# Substitutions in a nanobody directed at acylphosphatase

The target is acylphosphatase from Actinomycetota: MTRTADPAPTPNGEVRVHLRVEGHVQGVFYRATTQRTAREHGTTGWIRNRPDGTVELEVQGPADAVEGVVAFCRTGPSDARVVQVLVDDRPTVDGEEDFEVR

The starting nanobody, numbered sequentially along its chain, is: QVQLQESGGGLVQTGGSLRLSCKASGRTDNLGSMAWSRQAPGKQREFVASISRLFSLKYYSGSVKGRFTVSRDNAKETVYLQMNDLKPEDSAVYYCAATDYWNIGENLEGYDYWGRGTQVTVSS

All structures and binding effects described here are predictions, and none has been measured.

## The CDR2 and CDR3 loops

Problem 1. Is predicted binding to the target diminished in the S52G+I104V variant?

Solution. Yes, so the starting design remains the parent sequence. Binder S52, in CDR2, hydrogen-bonds to and rests against the target's helical E67, while I104 in CDR3 makes no lasting contact. The variant cannot be placed reliably on the target. Losing the serine hydroxyl is a plausible cause, though neither substitution is tested alone.

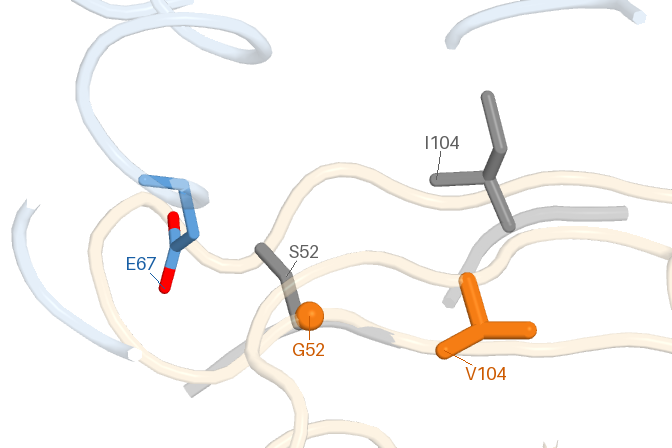
S52G+I104V near target E67, with old side chains in gray, new ones in orange and target residues in blue. In every panel, a dashed line is a polar contact in that particular model; the discussion ignores those that don't recur across predictions.

Problem 2. What is the expected binding outcome of R53N?

Solution. Probably unchanged binding, and the parent sequence is kept. Binder R53 hydrogen-bonds to target E67 through the backbone, and N53 does the same. Asparagine also removes a positive charge from beside target R74, but relieving that possible repulsion brings no evident gain.

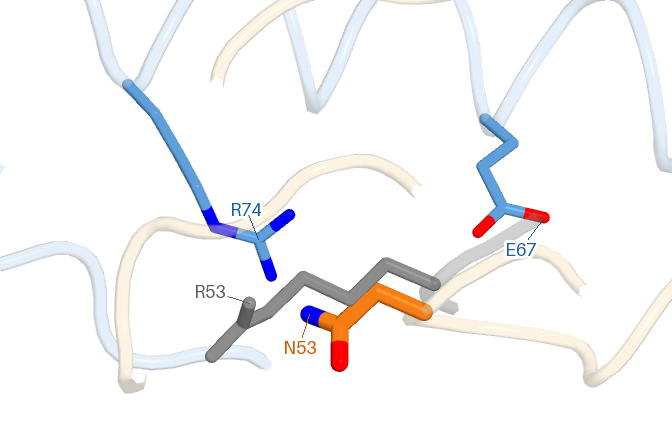
R53N with target E67 and R74.

Problem 3. Is the Y101E variant predicted to be a stronger or weaker binder than the parent sequence?

Solution. Weaker, so it is dropped. Binder Y101, in CDR3, only grazes target A71 and T75, yet with glutamate the modelled complex becomes uncertain. The ring may help shape the loop, or a negative charge may be unwelcome near a helix that already carries the target's D64 and E67.

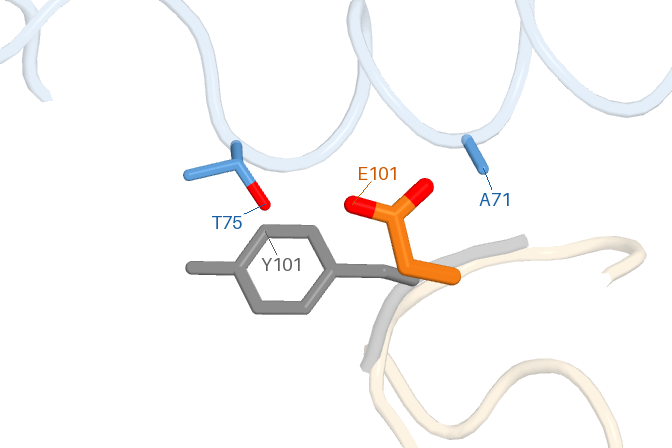
Y101E with target A71 and T75.

Problem 4. Comment on whether I104S+G105H favours or disfavours predicted binding.

Solution. It disfavours binding and is not carried forward. Neither CDR3 residue holds a steady contact with the target, so the contacts do not explain why the variant lacks a dependable binding mode. Removing a hydrophobic side chain and a flexible glycine could alter the loop's shape.

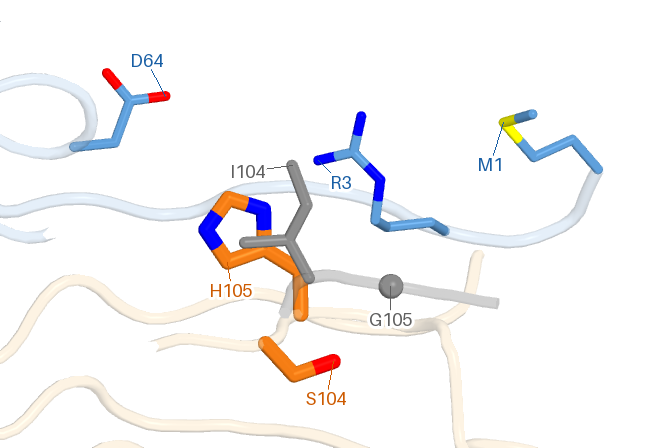
I104S+G105H with target M1, R3 and D64.

Problem 5. Is modelled binding diminished in the R53K+Y59F variant?

Solution. Yes, and the parent sequence stands. Lysine keeps the positive charge of binder R53, whose hydrogen bond to target E67 uses the backbone. Phenylalanine removes a hydroxyl from Y59, a CDR2 residue with no persistent target contact. Both changes look mild, and the original contacts do not account for the variant's uncertain placement.

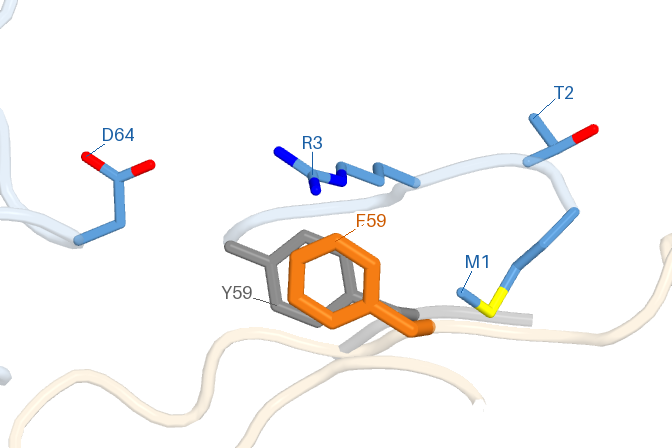
Y59F with target M1, T2, R3 and D64.

## The aromatic residues of CDR3

Problem 6. What is the expected binding outcome of Y101F?

Solution. Probably unchanged binding, so Y101 stays. The binder shifts, and F101 settles against target T75, which tyrosine only brushed. The hydroxyl appears dispensable, and the closer contact gives no clear advantage.

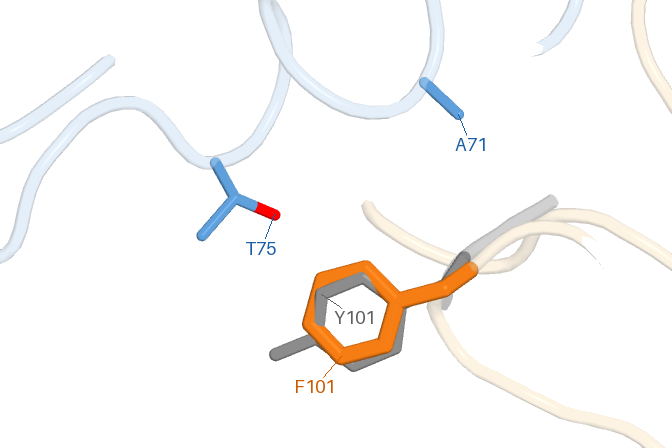
Y101F with target A71 and T75.

Problem 7. Is the W102F variant predicted to bind more strongly or more weakly than the parent sequence?

Solution. More strongly, and it becomes the parent sequence. Binder W102 lies against D64, E67 and G68 on the target helix. F102 touches the same residues, with the binder slightly or substantially repositioned around them. Glycine leaves the helix surface open to a flat ring, and the smaller ring may fit there better, although the contacts alone do not show why.

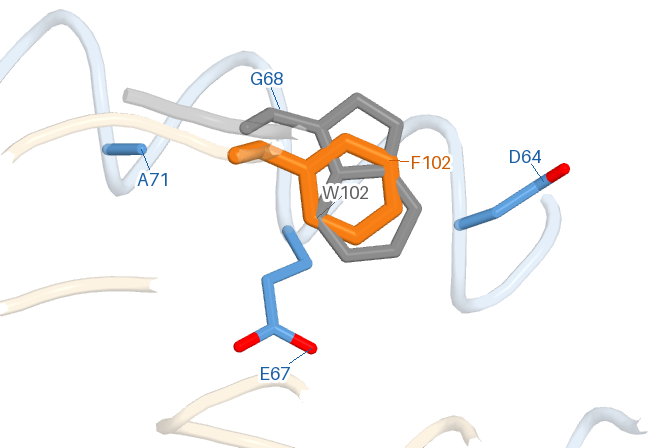
W102F with target D64, E67, G68 and A71.

## CDR1 and the far end of CDR2

Problem 8. Comment on whether G32D+L57I favours or disfavours predicted binding.

Solution. It strongly favours binding, and both substitutions join W102F in the parent sequence. Binder G32, in CDR1, has no stable contact, whereas D32 forms a salt bridge with target R74 and leans on E67 and A71. This comes at the possible cost of bringing its charge near that of E67. In CDR2, I57 covers target A63 and D64 just as leucine does. The salt bridge is the likelier source of the gain, but this trial cannot separate the two changes.

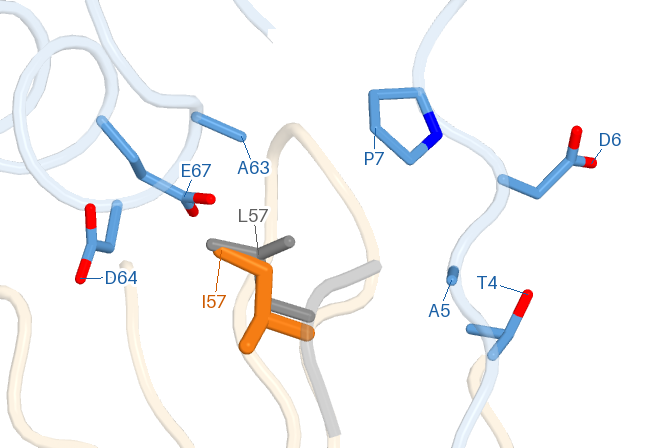
L57I with target T4, A5, D6, P7, A63, D64 and E67.

Problem 9. Is predicted binding diminished in the D29E+I57L variant?

Solution. No, it is about the same, and the parent sequence is retained. Binder position 29, in CDR1, only skims target R74 with either acid, and L57 keeps the contacts with target A63 and D64. Restoring leucine at no apparent cost suggests that D32 drives the previous gain, unless D29E masks a loss here.

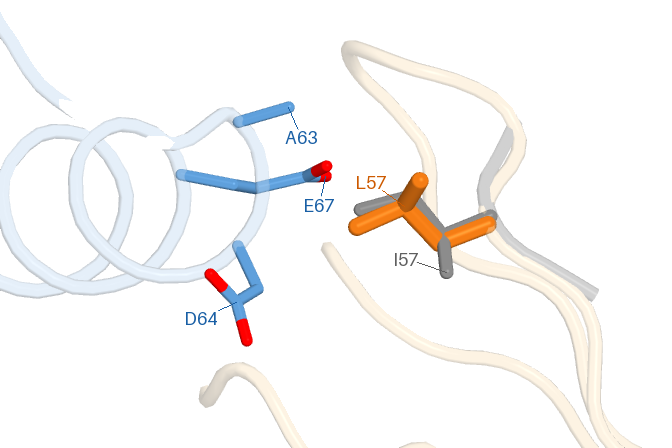
I57L with target A63, D64 and E67.

Problem 10. What is the expected binding outcome of L31G+K58N?

Solution. Probably much diminished binding, so the pair is discarded. Binder L31 makes only glancing contact with target R74, and K58 has no steady partner, yet the variant has no well-defined position on the target. Glycine might loosen CDR1 beside D32, and asparagine removes a positive charge near an acidic surface. Either could matter.

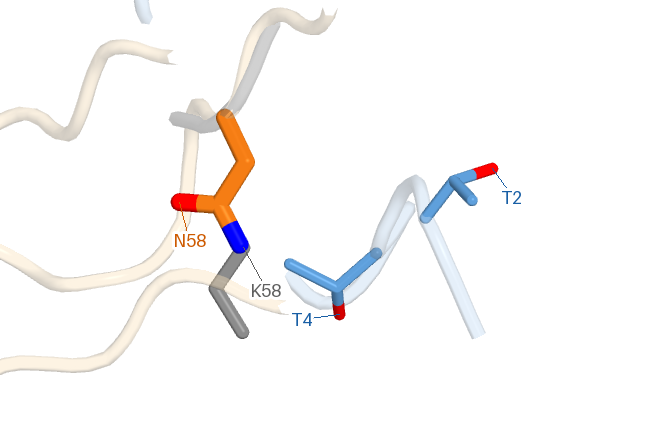
K58N with target T2 and T4.

## The centre of CDR2 and the positions around it

Problem 11. Is the F55K variant predicted to be a stronger or weaker binder than the parent sequence?

Solution. Far weaker, and F55 is kept. This binder ring nestles against target V15 on a strand and A63, V66 and E67 on the helix, while its backbone hydrogen-bonds to E67. With lysine, no reliable complex emerges. The largely nonpolar patch probably needs a hydrophobic partner, and any attraction to E67 seems unable to repay the loss of the ring.

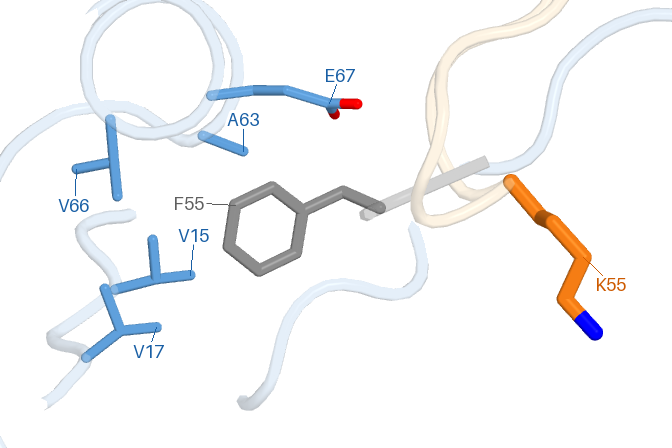
F55K with target V15, V17, A63, V66 and E67.

Problem 12. Comment on whether R53L+I57T favours or disfavours modelled binding.

Solution. It strongly disfavours binding and is set aside. Leucine makes binder position 53 nonpolar beside the charged target residues E67 and R74. Threonine offers target A63 and D64 a smaller, more polar surface than I57 does. Either change could unsettle CDR2, and the variant's placement is too uncertain to tell which.

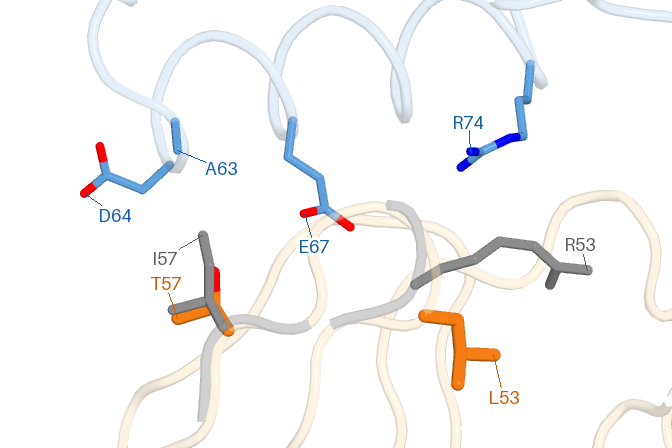
R53L+I57T with target A63, D64, E67 and R74.

Problem 13. Is predicted binding diminished in the Y101H variant?

Solution. No, it is about level, and the parent sequence is unchanged. In this background, neither tyrosine nor histidine at binder position 101 keeps steady contact with the target. Tolerance of phenylalanine and histidine, but not glutamate, suggests that various rings serve here, perhaps by supporting CDR3.

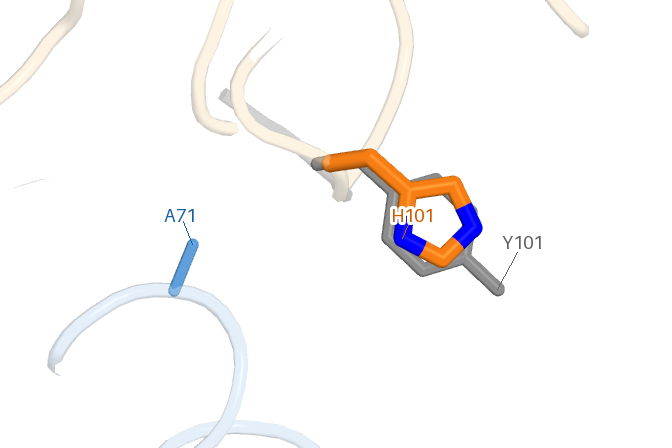
Y101H with target A71.

Problem 14. What is the expected binding outcome of R53N+F102M?

Solution. Probably much diminished binding, so neither substitution is adopted. The variant cannot be seated with confidence. R53N alone is neutral in trial 2, which casts suspicion on replacing the binder's flat ring over target D64, E67 and G68 with flexible methionine. However, that trial precedes D32 and F102, and R53 may matter more in their presence.

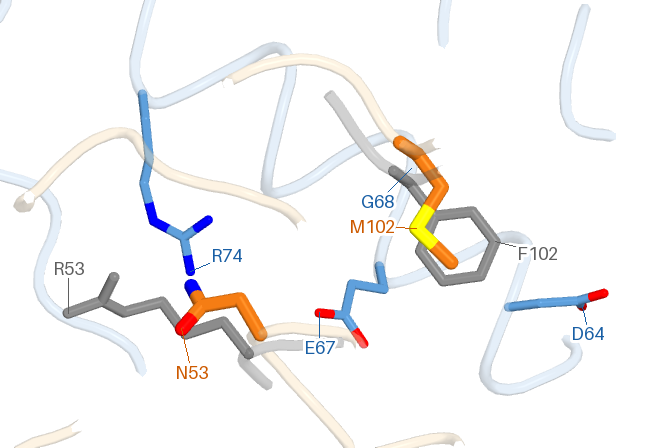
R53N+F102M with target D64, E67, G68 and R74.

Problem 15. Is the R53K+I57L variant predicted to bind more strongly or more weakly than the parent sequence?

Solution. Far more weakly, and it is dropped. The parent's contacts, from binder R53 to target E67 and from I57 to target A63 and D64, give way to an uncertain arrangement. L57 is tolerated in trial 9, while K53 also accompanies the loss in trial 5. Lysine is therefore the likelier cause, though it is never tested alone and a backbone hydrogen bond does not explain the sensitivity.

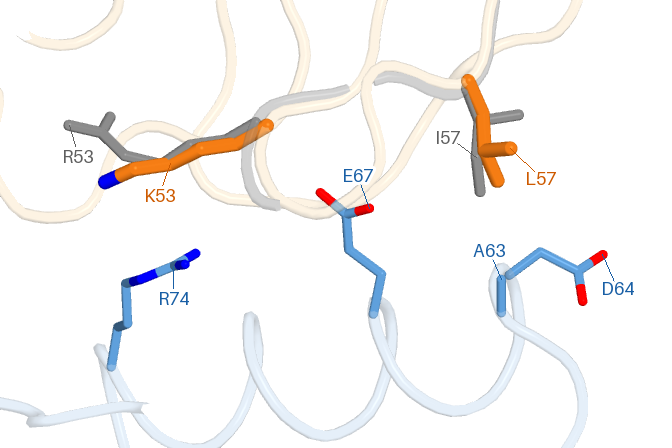
R53K+I57L with target A63, D64, E67 and R74.

Problem 16. Comment on whether I57K+K58Q favours or disfavours predicted binding.

Solution. It strongly disfavours binding, so the parent sequence stays. The pair moves a positive charge from binder position 58, which has no lasting contact, to position 57, which covers target A63 and D64. Lysine might seem suited to D64, but no dependable complex results. Losing the branched hydrophobic side chain may be responsible, although K58 is also replaced in the unfavourable trial 10.

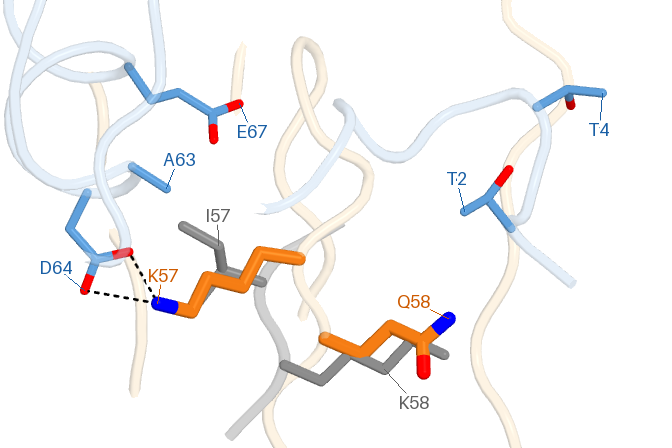
I57K+K58Q with target T2, T4, A63, D64 and E67.

## What the target asks of a binder

The best design carries G32D+L57I+W102F and is predicted to bind far better than the start, with a confidently modelled interface: QVQLQESGGGLVQTGGSLRLSCKASGRTDNLDSMAWSRQAPGKQREFVASISRLFSIKYYSGSVKGRFTVSRDNAKETVYLQMNDLKPEDSAVYYCAATDYFNIGENLEGYDYWGRGTQVTVSS

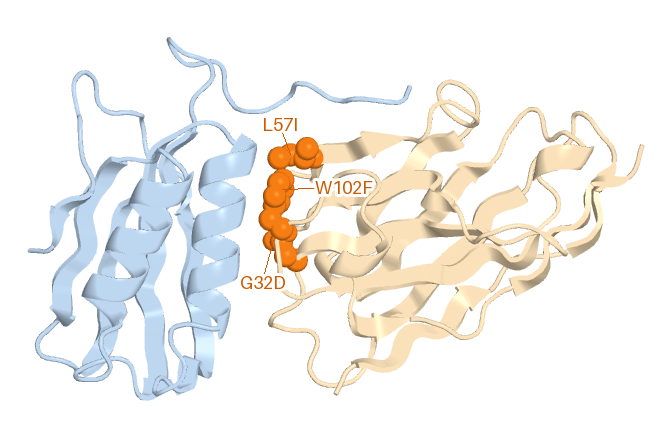
The final complex, with the target in pale blue, the binder in pale orange and side chains that differ from the start as orange spheres.

The predictions favour a binder organised around target E67, which is hydrogen-bonded by binder S52 and the backbone of R53, L54 and F55. Hydrophobic side chains flank this network: L54 against target V70, F55 on the patch formed by target V15, A63 and V66, and isoleucine or leucine at 57 over target A63 and D64. Phenylalanine is preferred to tryptophan at binder position 102, over target G68. Aspartate at 32, paired with target R74, is the likeliest source of the largest gain. Position 101 accepts several rings.

The predictions argue against lysine at binder position 55 and glutamate at 101. Less firmly, because the evidence comes from paired substitutions, they discourage glycine at 31 or 52, lysine or leucine at 53, polar residues at 57, methionine at 102, and changes to K58, Y59 or the I104 and G105 stretch, even where those residues make no steady contact with the target.